# A nanobody against a YopX domain protein

The target is the YopX protein domain-containing protein from *Clostridium botulinum*.

Target sequence: MRKIKFRAWDKIDEKIREVTLIDFEYKKVKLLNDYTDESYLRNFEEVILLEYTGLKDVNNKEFYEGDILHIEIKDKKIKNKIIASSNEVVEHKGYKFGVVWGGHRDFIGLDGFYNTTFKVIGNVYEDSKLLQEG

Starting nanobody, numbered sequentially along its chain: QVQLQESGGGLVQAGGSLRLSCAASGITIDNGIMAWYRQTPGKQRERIAIILKKGSTSYVDSVKGRFTISRDDAKNTMYLQMNSLIPEDTAVYYCNLLGTYEGSLRGFWGRGTQVTVSS

Modelled complex:
């Protein structure tokens, strides 16, 4: 079975939470509070759902919509030479997860990067200052 | 259709002030993350200020203490107050919204407004 999972920005508590259940009939989302080990409900309009991309970063960390990636494009021939880098937010546009990249700020699907590493360094809701550097 | 429209740019003497506005239509900014970027010819766009919600802001060092980002969700508008302007602030300023549109997290851009600071 394909791995389908979400995190959520809880607009009320202002925290990123693991989603344990989505109830489409009653339009509820069940969230897990890691600190209390308790689950609770939110209405659909009280959260922003953040989809798992199906991808892992260079450290095997699974990453989601809204995560901030440190992206490094490497030289084809010179080992470990970084030719471009930036911190960008994972977006979901059309059928692809991707980032806005480069001087023209075009959306590029994650599958359109070559000789590139991705590293999760945070998320846009809790760590937005990281976008100032990239 | 989503549109972001910047306004308030223009020519100003060094030491002066300007207030930029970014009005959104076709999407509410209410739960979005908004930012101001600027770009000088031949250079990449620079992200200079970010606002998640009222009071949750971040700035690059070159504008910190001089520029203030704010938002009025009831008016669906973001602002940039620019004080103590210097010629190095001359650029096209772009509004950016990262928001949920049709169930997905997506970024939107305005067309930009020119700011020119004369010495």
């Amino acid at each position: 079975m394909r791995k389908i999972k979400f995190r959520a920005w809880d607009k009320i508590d202002e925290k990123i939470r693991e989603v344990t259940l989505i109830d489409f009939e009653y339009k509820k989302v069940k969230l897990l509070n890691d600190y209390t080990d308790e689950s609770y409900l939110r209405n659909f309009e009280e959260v922003i759902l953040l989809e798992y991309t199906g991808l892992k970063d260079v450290n095997n960390k699974e990453f989601y919509e809204g995560d901030i990636l440190h992206i490094e494009i490497k030289d084809k021939k010179i080992k470990n030479k970084i030719i471009a880098s930036s911190n960008e937010v994972v977006e979901h546009k059309g059928y692809k997860f991707g980032v806005v990249w480069g001087g023209h700020r075009d959306f590029i699907g994650l599958d359109g990067f070559y000789n590139t590493t991705f590293k999760v360094i945070g998320n846009v809701y809790e760590d937005s200052k990281l976008l100032q550097e990239g | 259709q989503v549109q972001l429209q910047e306004s308030g740019g223009g020519l100003v003497q060094a030491g002066g002030s300007l207030r930029l506005s970014c009005a959104a239509s076709g999407i509410t900014i209410d739960n979005g993350i908004m930012a101001w970027y600027r770009q000088t010819p031949g250079k990449q766009r620079e992200r200079i200020a970010i606002i998640l919600k009222k009071g949750s802001t971040s700035y690059v060092d070159s504008v910190k203490g001089r520029f203030t980002i704010s938002r009025d969700d009831a008016k669906n508008t973001m602002y940039l107050q620019m004080n103590s302007l210097i010629p190095e602030d001359t650029a096209v300023y772009y509004c950016n919204l990262l928001g949920t549109y049709e169930g997905s997290l997506r970024g939107f851009w305005g067309r930009g407004t020119q700011v020119t600071v004369s010495s």

All structures and binding outcomes here are computed predictions, and none has been measured.

## CDR3 and the target strand around Glu91

Would tyrosine in place of Leu105, with aspartate in place of Gly107, strengthen the binder's grip? No, predicted binding is far weaker than for the starting design, which remains the baseline. In that design, Leu105 rests against target Glu65, and its backbone hydrogen-bonds to Glu65 and the backbone of target His92. The Gly107 backbone bonds to target Glu91. The candidate has no reliable pose, so its contacts cannot explain the loss.

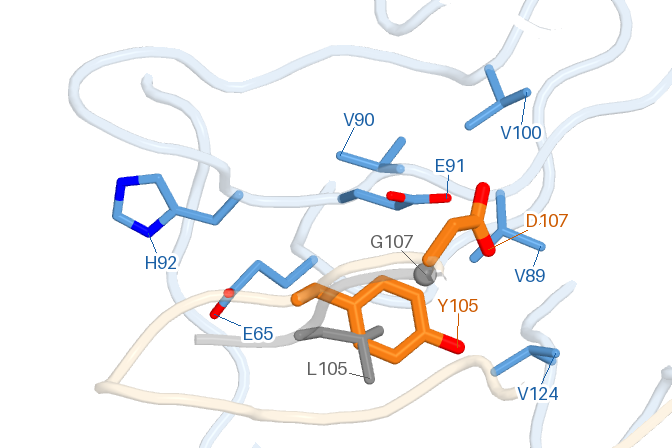
Tyrosine in place of Leu105 and aspartate in place of Gly107 are overlaid on the baseline pose near target Glu65, Glu91 and His92, with old side chains gray, new ones orange and target residues blue. Dashes in these pictures mark polar contacts in a single prediction; the description keeps to bonds found in a majority of the models.

Is phenylalanine in place of Leu105, with leucine in place of Gly107, expected to enhance or reduce affinity? It is expected to reduce it sharply. Again the binder cannot be placed with confidence. No charge is added this time, so bulk may be disturbing the loop's backbone bonds, though either mutation could be responsible.

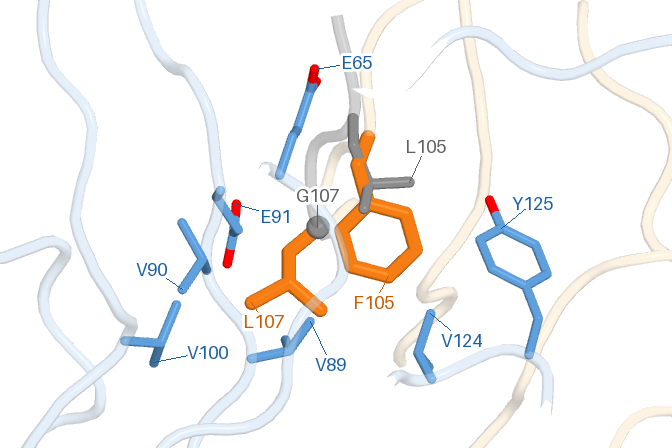
Phenylalanine in place of Leu105 and leucine in place of Gly107 appear with target Glu65, Glu91 and Val100.

## CDR1 and CDR2

Does leucine in place of Asn31, with aspartate in place of Tyr59, improve complementarity? No, modelled binding worsens. Leu31 in CDR1 lies against target Lys11 as asparagine does, while Asp59 in CDR2 gives up the tyrosine's glancing contact with target Gln132. Binder Ile33 also loses target Tyr125, and binder Leu98 loses target Val124, suggesting a cost in hydrophobic packing elsewhere.

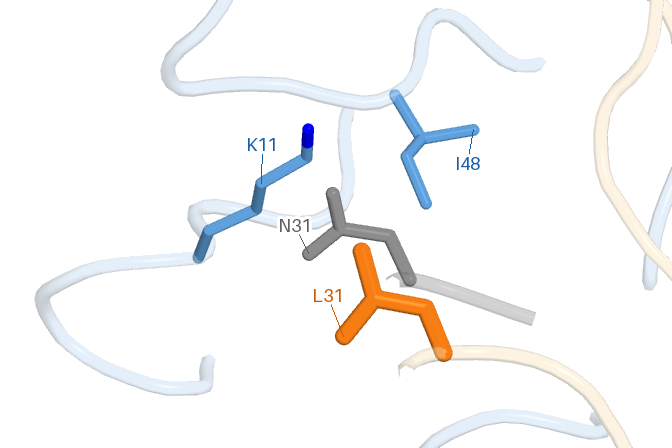
Leucine in place of Asn31 is shown with target Lys11 and Ile48.

## Along the CDR3 loop

Would phenylalanine in place of Arg106 tighten the binder's hold? No, the predicted hold weakens. Arg106 lies against target Lys93 despite their like charges, and removing that repulsion might seem helpful. Yet the candidate has no dependable pose, so one can only infer that a rigid aromatic ring suits this spot less than a flexible, polar chain.

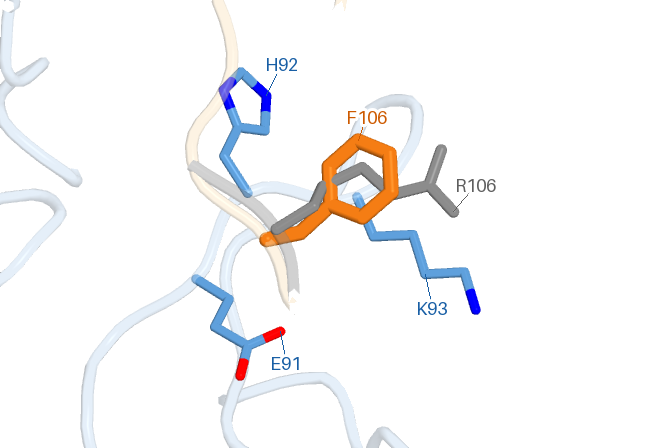
Phenylalanine in place of Arg106 is shown with target Glu91, His92 and Lys93.

Is proline in place of Thr100 expected to raise or lower affinity? It is expected to lower it greatly. Binder Thr100 only grazes target Ile48, and the candidate's placement is uncertain, so contacts explain little. Proline restricts the backbone and removes an amide hydrogen, which may distort the loop.

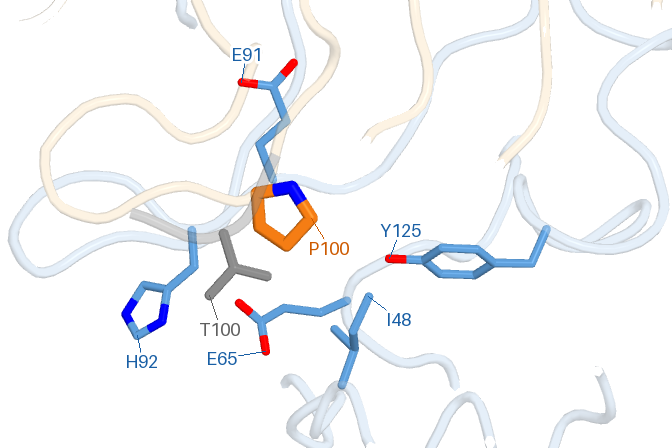
Proline in place of Thr100 is overlaid on the baseline pose with target Ile48, Glu65 and Tyr125.

Does tyrosine in place of Leu98 improve the fit? No, computed binding is much worse, and no trustworthy pose emerges. Binder Leu98 nestles among target Val89, Glu91 and Val124. A longer ring tipped with a hydroxyl probably fits poorly in this partly hydrophobic site.

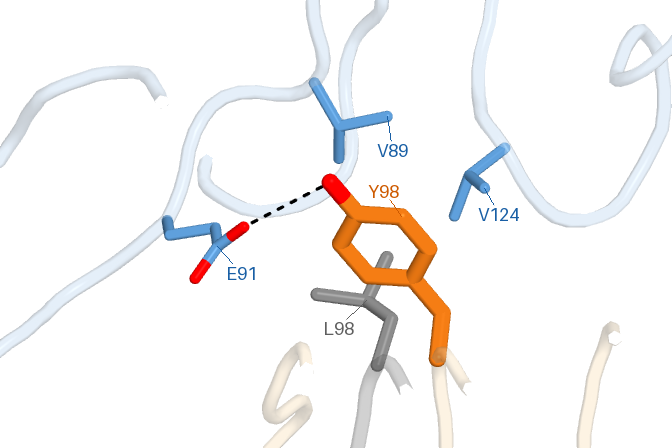
Tyrosine in place of Leu98 appears with target Val89, Glu91 and Val124.

## CDR1 beside target Lys11

Would histidine in place of Asn31 strengthen the grip? Yes, predicted binding strengthens, and this candidate becomes the baseline. Both side chains lean on target Lys11, so no new partner explains the gain. The flat, mostly neutral imidazole may offer the lysine chain a broader surface.

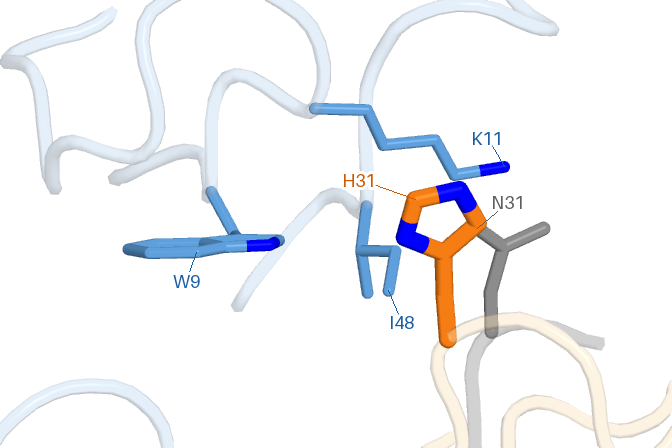
Histidine in place of Asn31 is shown with target Trp9, Lys11 and Ile48.

## CDR3 at the strand, CDR2 at the helix

Is glutamine in place of Arg106, with threonine in place of Gly107, expected to enhance or reduce affinity? It is expected to enhance it greatly, and both mutations join His31 in the baseline. Gln106 stays against target Lys93 without the like charge. Thr107 keeps the backbone bond to target Glu91, adds a side-chain hydrogen bond to it, and meets target Val100. Threonine's hydroxyl and methyl seem well matched to these neighbours, although neither mutation is tested alone.

Elsewhere, binder Lys54 gains a salt bridge to target Glu14, and binder Leu52 and Lys53 settle against target Ser128 and Tyr125, respectively. Binder Ile33 leaves that tyrosine, while binder Arg47 loses its salt bridge to target Glu88 and its closeness to the like-charged target Arg105.

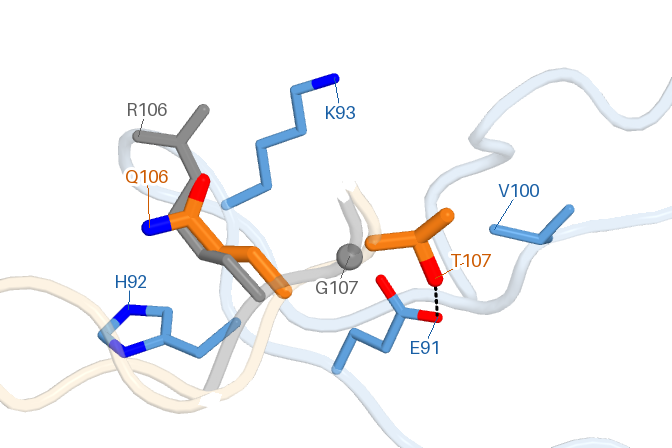
Glutamine in place of Arg106 and threonine in place of Gly107 appear with target Glu91, Lys93 and Val100.

Do phenylalanine in place of Leu52, tryptophan in place of Ser104 and serine in place of Thr107 improve complementarity? No, modelled binding worsens. Phe52 reaches target Gln132 as well as Ser128. Trp104 spreads over target Glu51, Glu65, His92 and Phe97 but lacks serine's hydrogen bond to His92. Ser107 retains the bonds to target Glu91 but, without a methyl, loses Val100. Binder Lys53 and Gln106 also part from target Tyr125 and Lys93. The wider aromatic contacts apparently do not repay these losses.

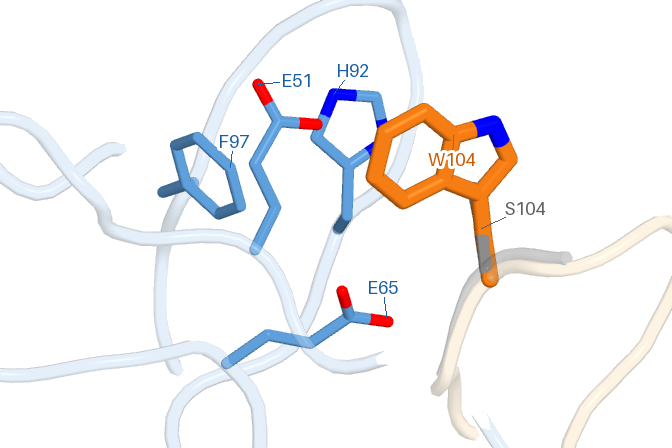
Tryptophan in place of Ser104 is shown with target Glu51, Glu65, His92 and Phe97.

Would serine in place of Leu52, valine in place of Lys53 and asparagine in place of Gly99 strengthen the grip? Yes, predicted binding improves, and all three enter the baseline. Val53 gives up lysine's hydrogen bond to the backbone of target Tyr125 but sits against both that residue and target Trp9. Ser52 only brushes target Ser128, and Asn99 just reaches target Ile48, where glycine has no steady contact.

Binder Ile33 regains target Tyr125, and binder Arg47 bonds to target Gln132 while again nearing target Arg105. Binder Lys54 loses its salt bridge, and Gln106 its contact with target Lys93. Valine against aromatic rings is a plausible source of the gain, but its share is not isolated.

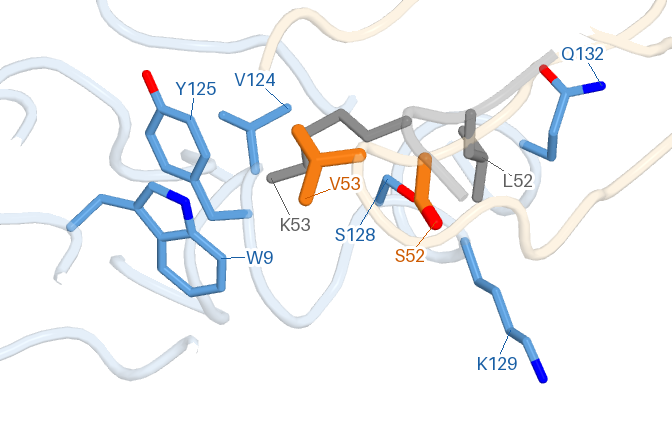
Valine in place of Lys53 and serine in place of Leu52 appear with target Trp9, Tyr125 and Ser128.

Is tyrosine in place of Ser104 expected to enhance or reduce affinity? It is expected to do neither, so the baseline keeps serine. Tyr104 still touches target His92 but loses the hydrogen bond to it. Ring packing may roughly offset that loss.

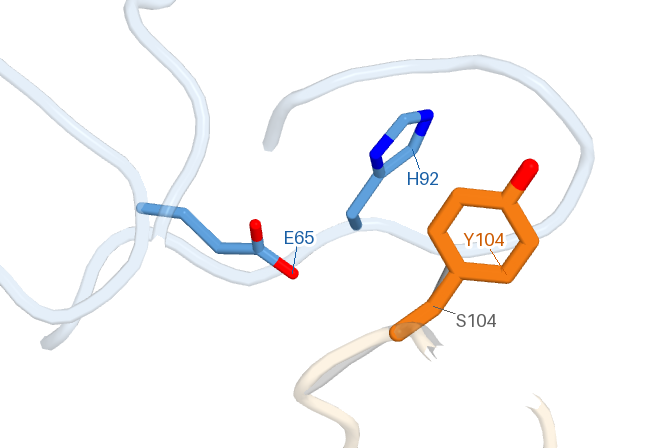
Tyrosine in place of Ser104 is shown with target Glu65 and His92.

## The loops around target Val124 and Tyr125

Does valine in place of Ile33, with serine in place of Leu98, improve the fit? No, computed binding is far worse. Val33 keeps target Val124 but exchanges Tyr125 for Ser128. Ser98 loses target Val89 and Val124 and scarcely reaches Glu91. Binder His31 gains a hydrogen bond to target Trp9, but binder Val53 leaves that ring, and binder Arg45 loses a backbone bond to target Gly103. The smaller side chains probably leave the hydrophobic patch underfilled.

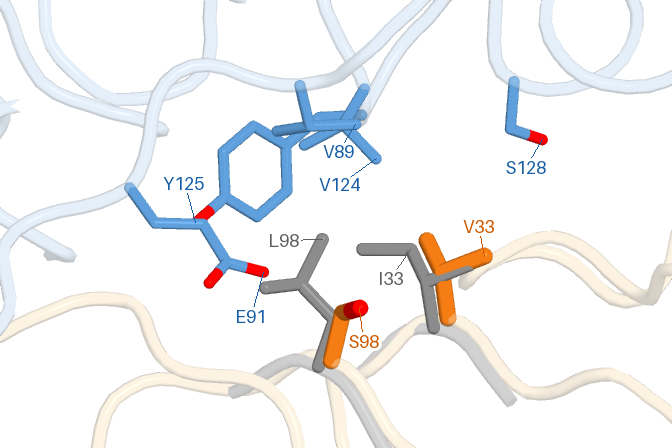
Valine in place of Ile33 and serine in place of Leu98 appear with target Val89, Val124 and Tyr125.

Would asparagine in place of Ser104, with arginine in place of Leu105, tighten the hold? No, the predicted hold is much weaker. Asn104 has no lasting contact. The new arginine forms a salt bridge with target Glu65, touches target Ile48 and bonds to the backbone of target Leu49, but leucine's backbone bonds are gone. The pose shifts: binder Thr100 takes over target Val124 and Tyr125 from binder Ile33, and binder His31 leaves target Lys11. The salt bridge seems a poor trade for the original alignment.

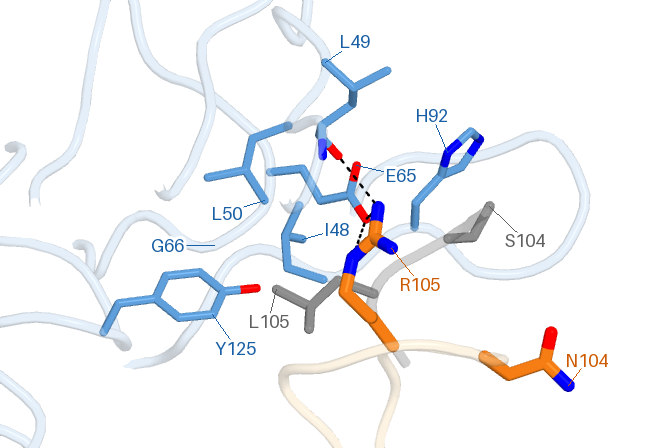
Arginine in place of Leu105 and asparagine in place of Ser104 appear with target Ile48, Leu49, Glu65 and His92.

Is asparagine in place of Val53, with alanine in place of Leu105, expected to raise or lower affinity? It is expected to lower it steeply, with no reliable pose to inspect. Both mutations remove hydrophobic surface, which may cost Val53's contacts with target Trp9 and Tyr125, Leu105's with target Glu65, or both.

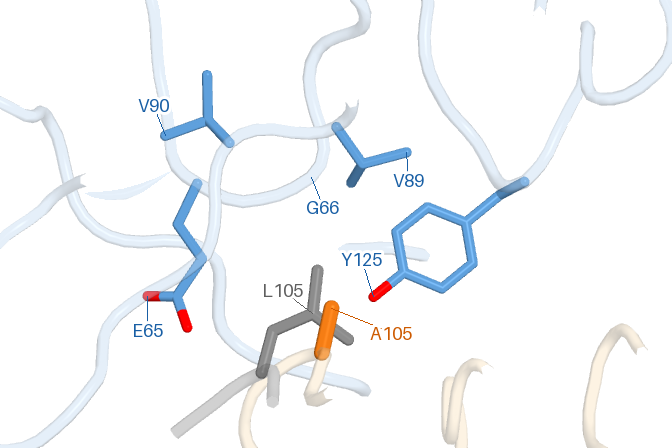
Alanine in place of Leu105 is shown with target Glu65, Val89 and Tyr125.

## CDR1 and CDR2 at target Lys11 and Lys129

Does arginine in place of His31, with asparagine in place of Ser58, improve complementarity? No, modelled binding worsens. Arg31 still meets target Lys11 but brings a positive charge that probably repels it. Asn58 keeps target Lys129 and loses Gln132. Binder Arg47, Val53 and Leu98 also lose, respectively, the hydrogen bond to target Gln132 and the contacts with target Trp9 and Val124, so charge may be only part of the cause.

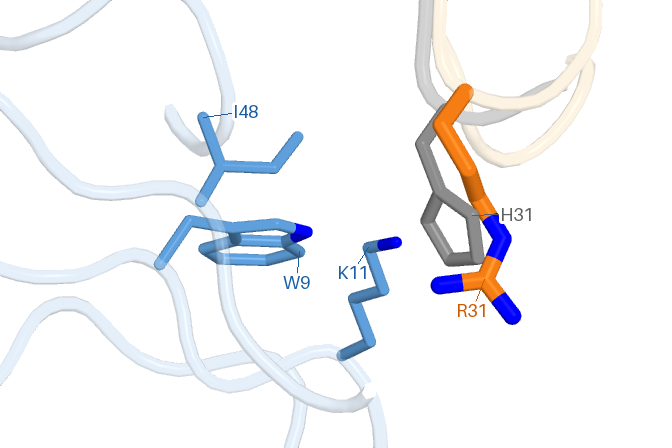
Arginine in place of His31 is shown with target Trp9, Lys11 and Ile48.

## The whole interface

The best design carries His31, Ser52, Val53, Asn99, Gln106 and Thr107. It is predicted to bind far better than the starting nanobody, with a confidently modelled interface.

Its sequence: QVQLQESGGGLVQAGGSLRLSCAASGITIDHGIMAWYRQTPGKQRERIAIISVKGSTSYVDSVKGRFTISRDDAKNTMYLQMNSLIPEDTAVYYCNLLNTYEGSLQTFWGRGTQVTVSS

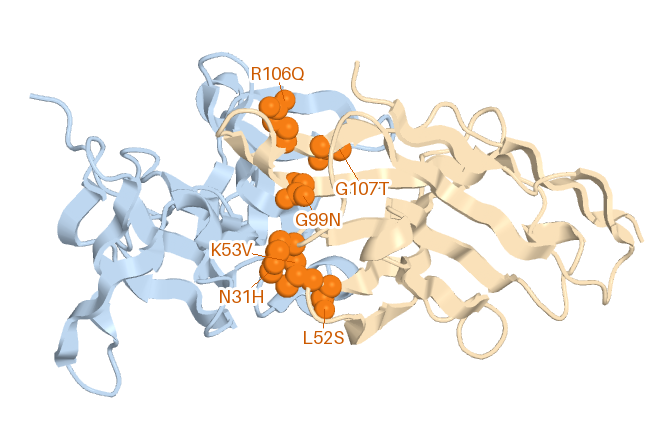
The whole complex shows the target in pale blue and the binder in pale orange, with side chains that differ from the start as orange spheres.

The predictions favor a CDR3 that keeps its backbone bonds to target Glu65, Glu91 and His92. That goes with leucine at binder position 105, a flexible polar residue such as glutamine at 106, and threonine at 107 to reach target Glu91 and Val100. Position 104 accepts serine or tyrosine.

They also favor aliphatic side chains at binder positions 33, 53 and 98, covering target Trp9, Val89, Val124 and Tyr125, and histidine at 31 beside target Lys11. Binder Arg47, Ile50 and Ser58 hold the target helix around Gln132, while binder Tyr37, Arg45 and Trp109 meet target Arg105, though of these only Ser58 is ever varied.

The predictions disfavor tyrosine at binder position 98, proline at 100 and phenylalanine at 106. Positive charge at 31, smaller residues at 33 and 98, and every tested replacement of Leu105 also look best avoided, although that evidence comes only from combined mutations.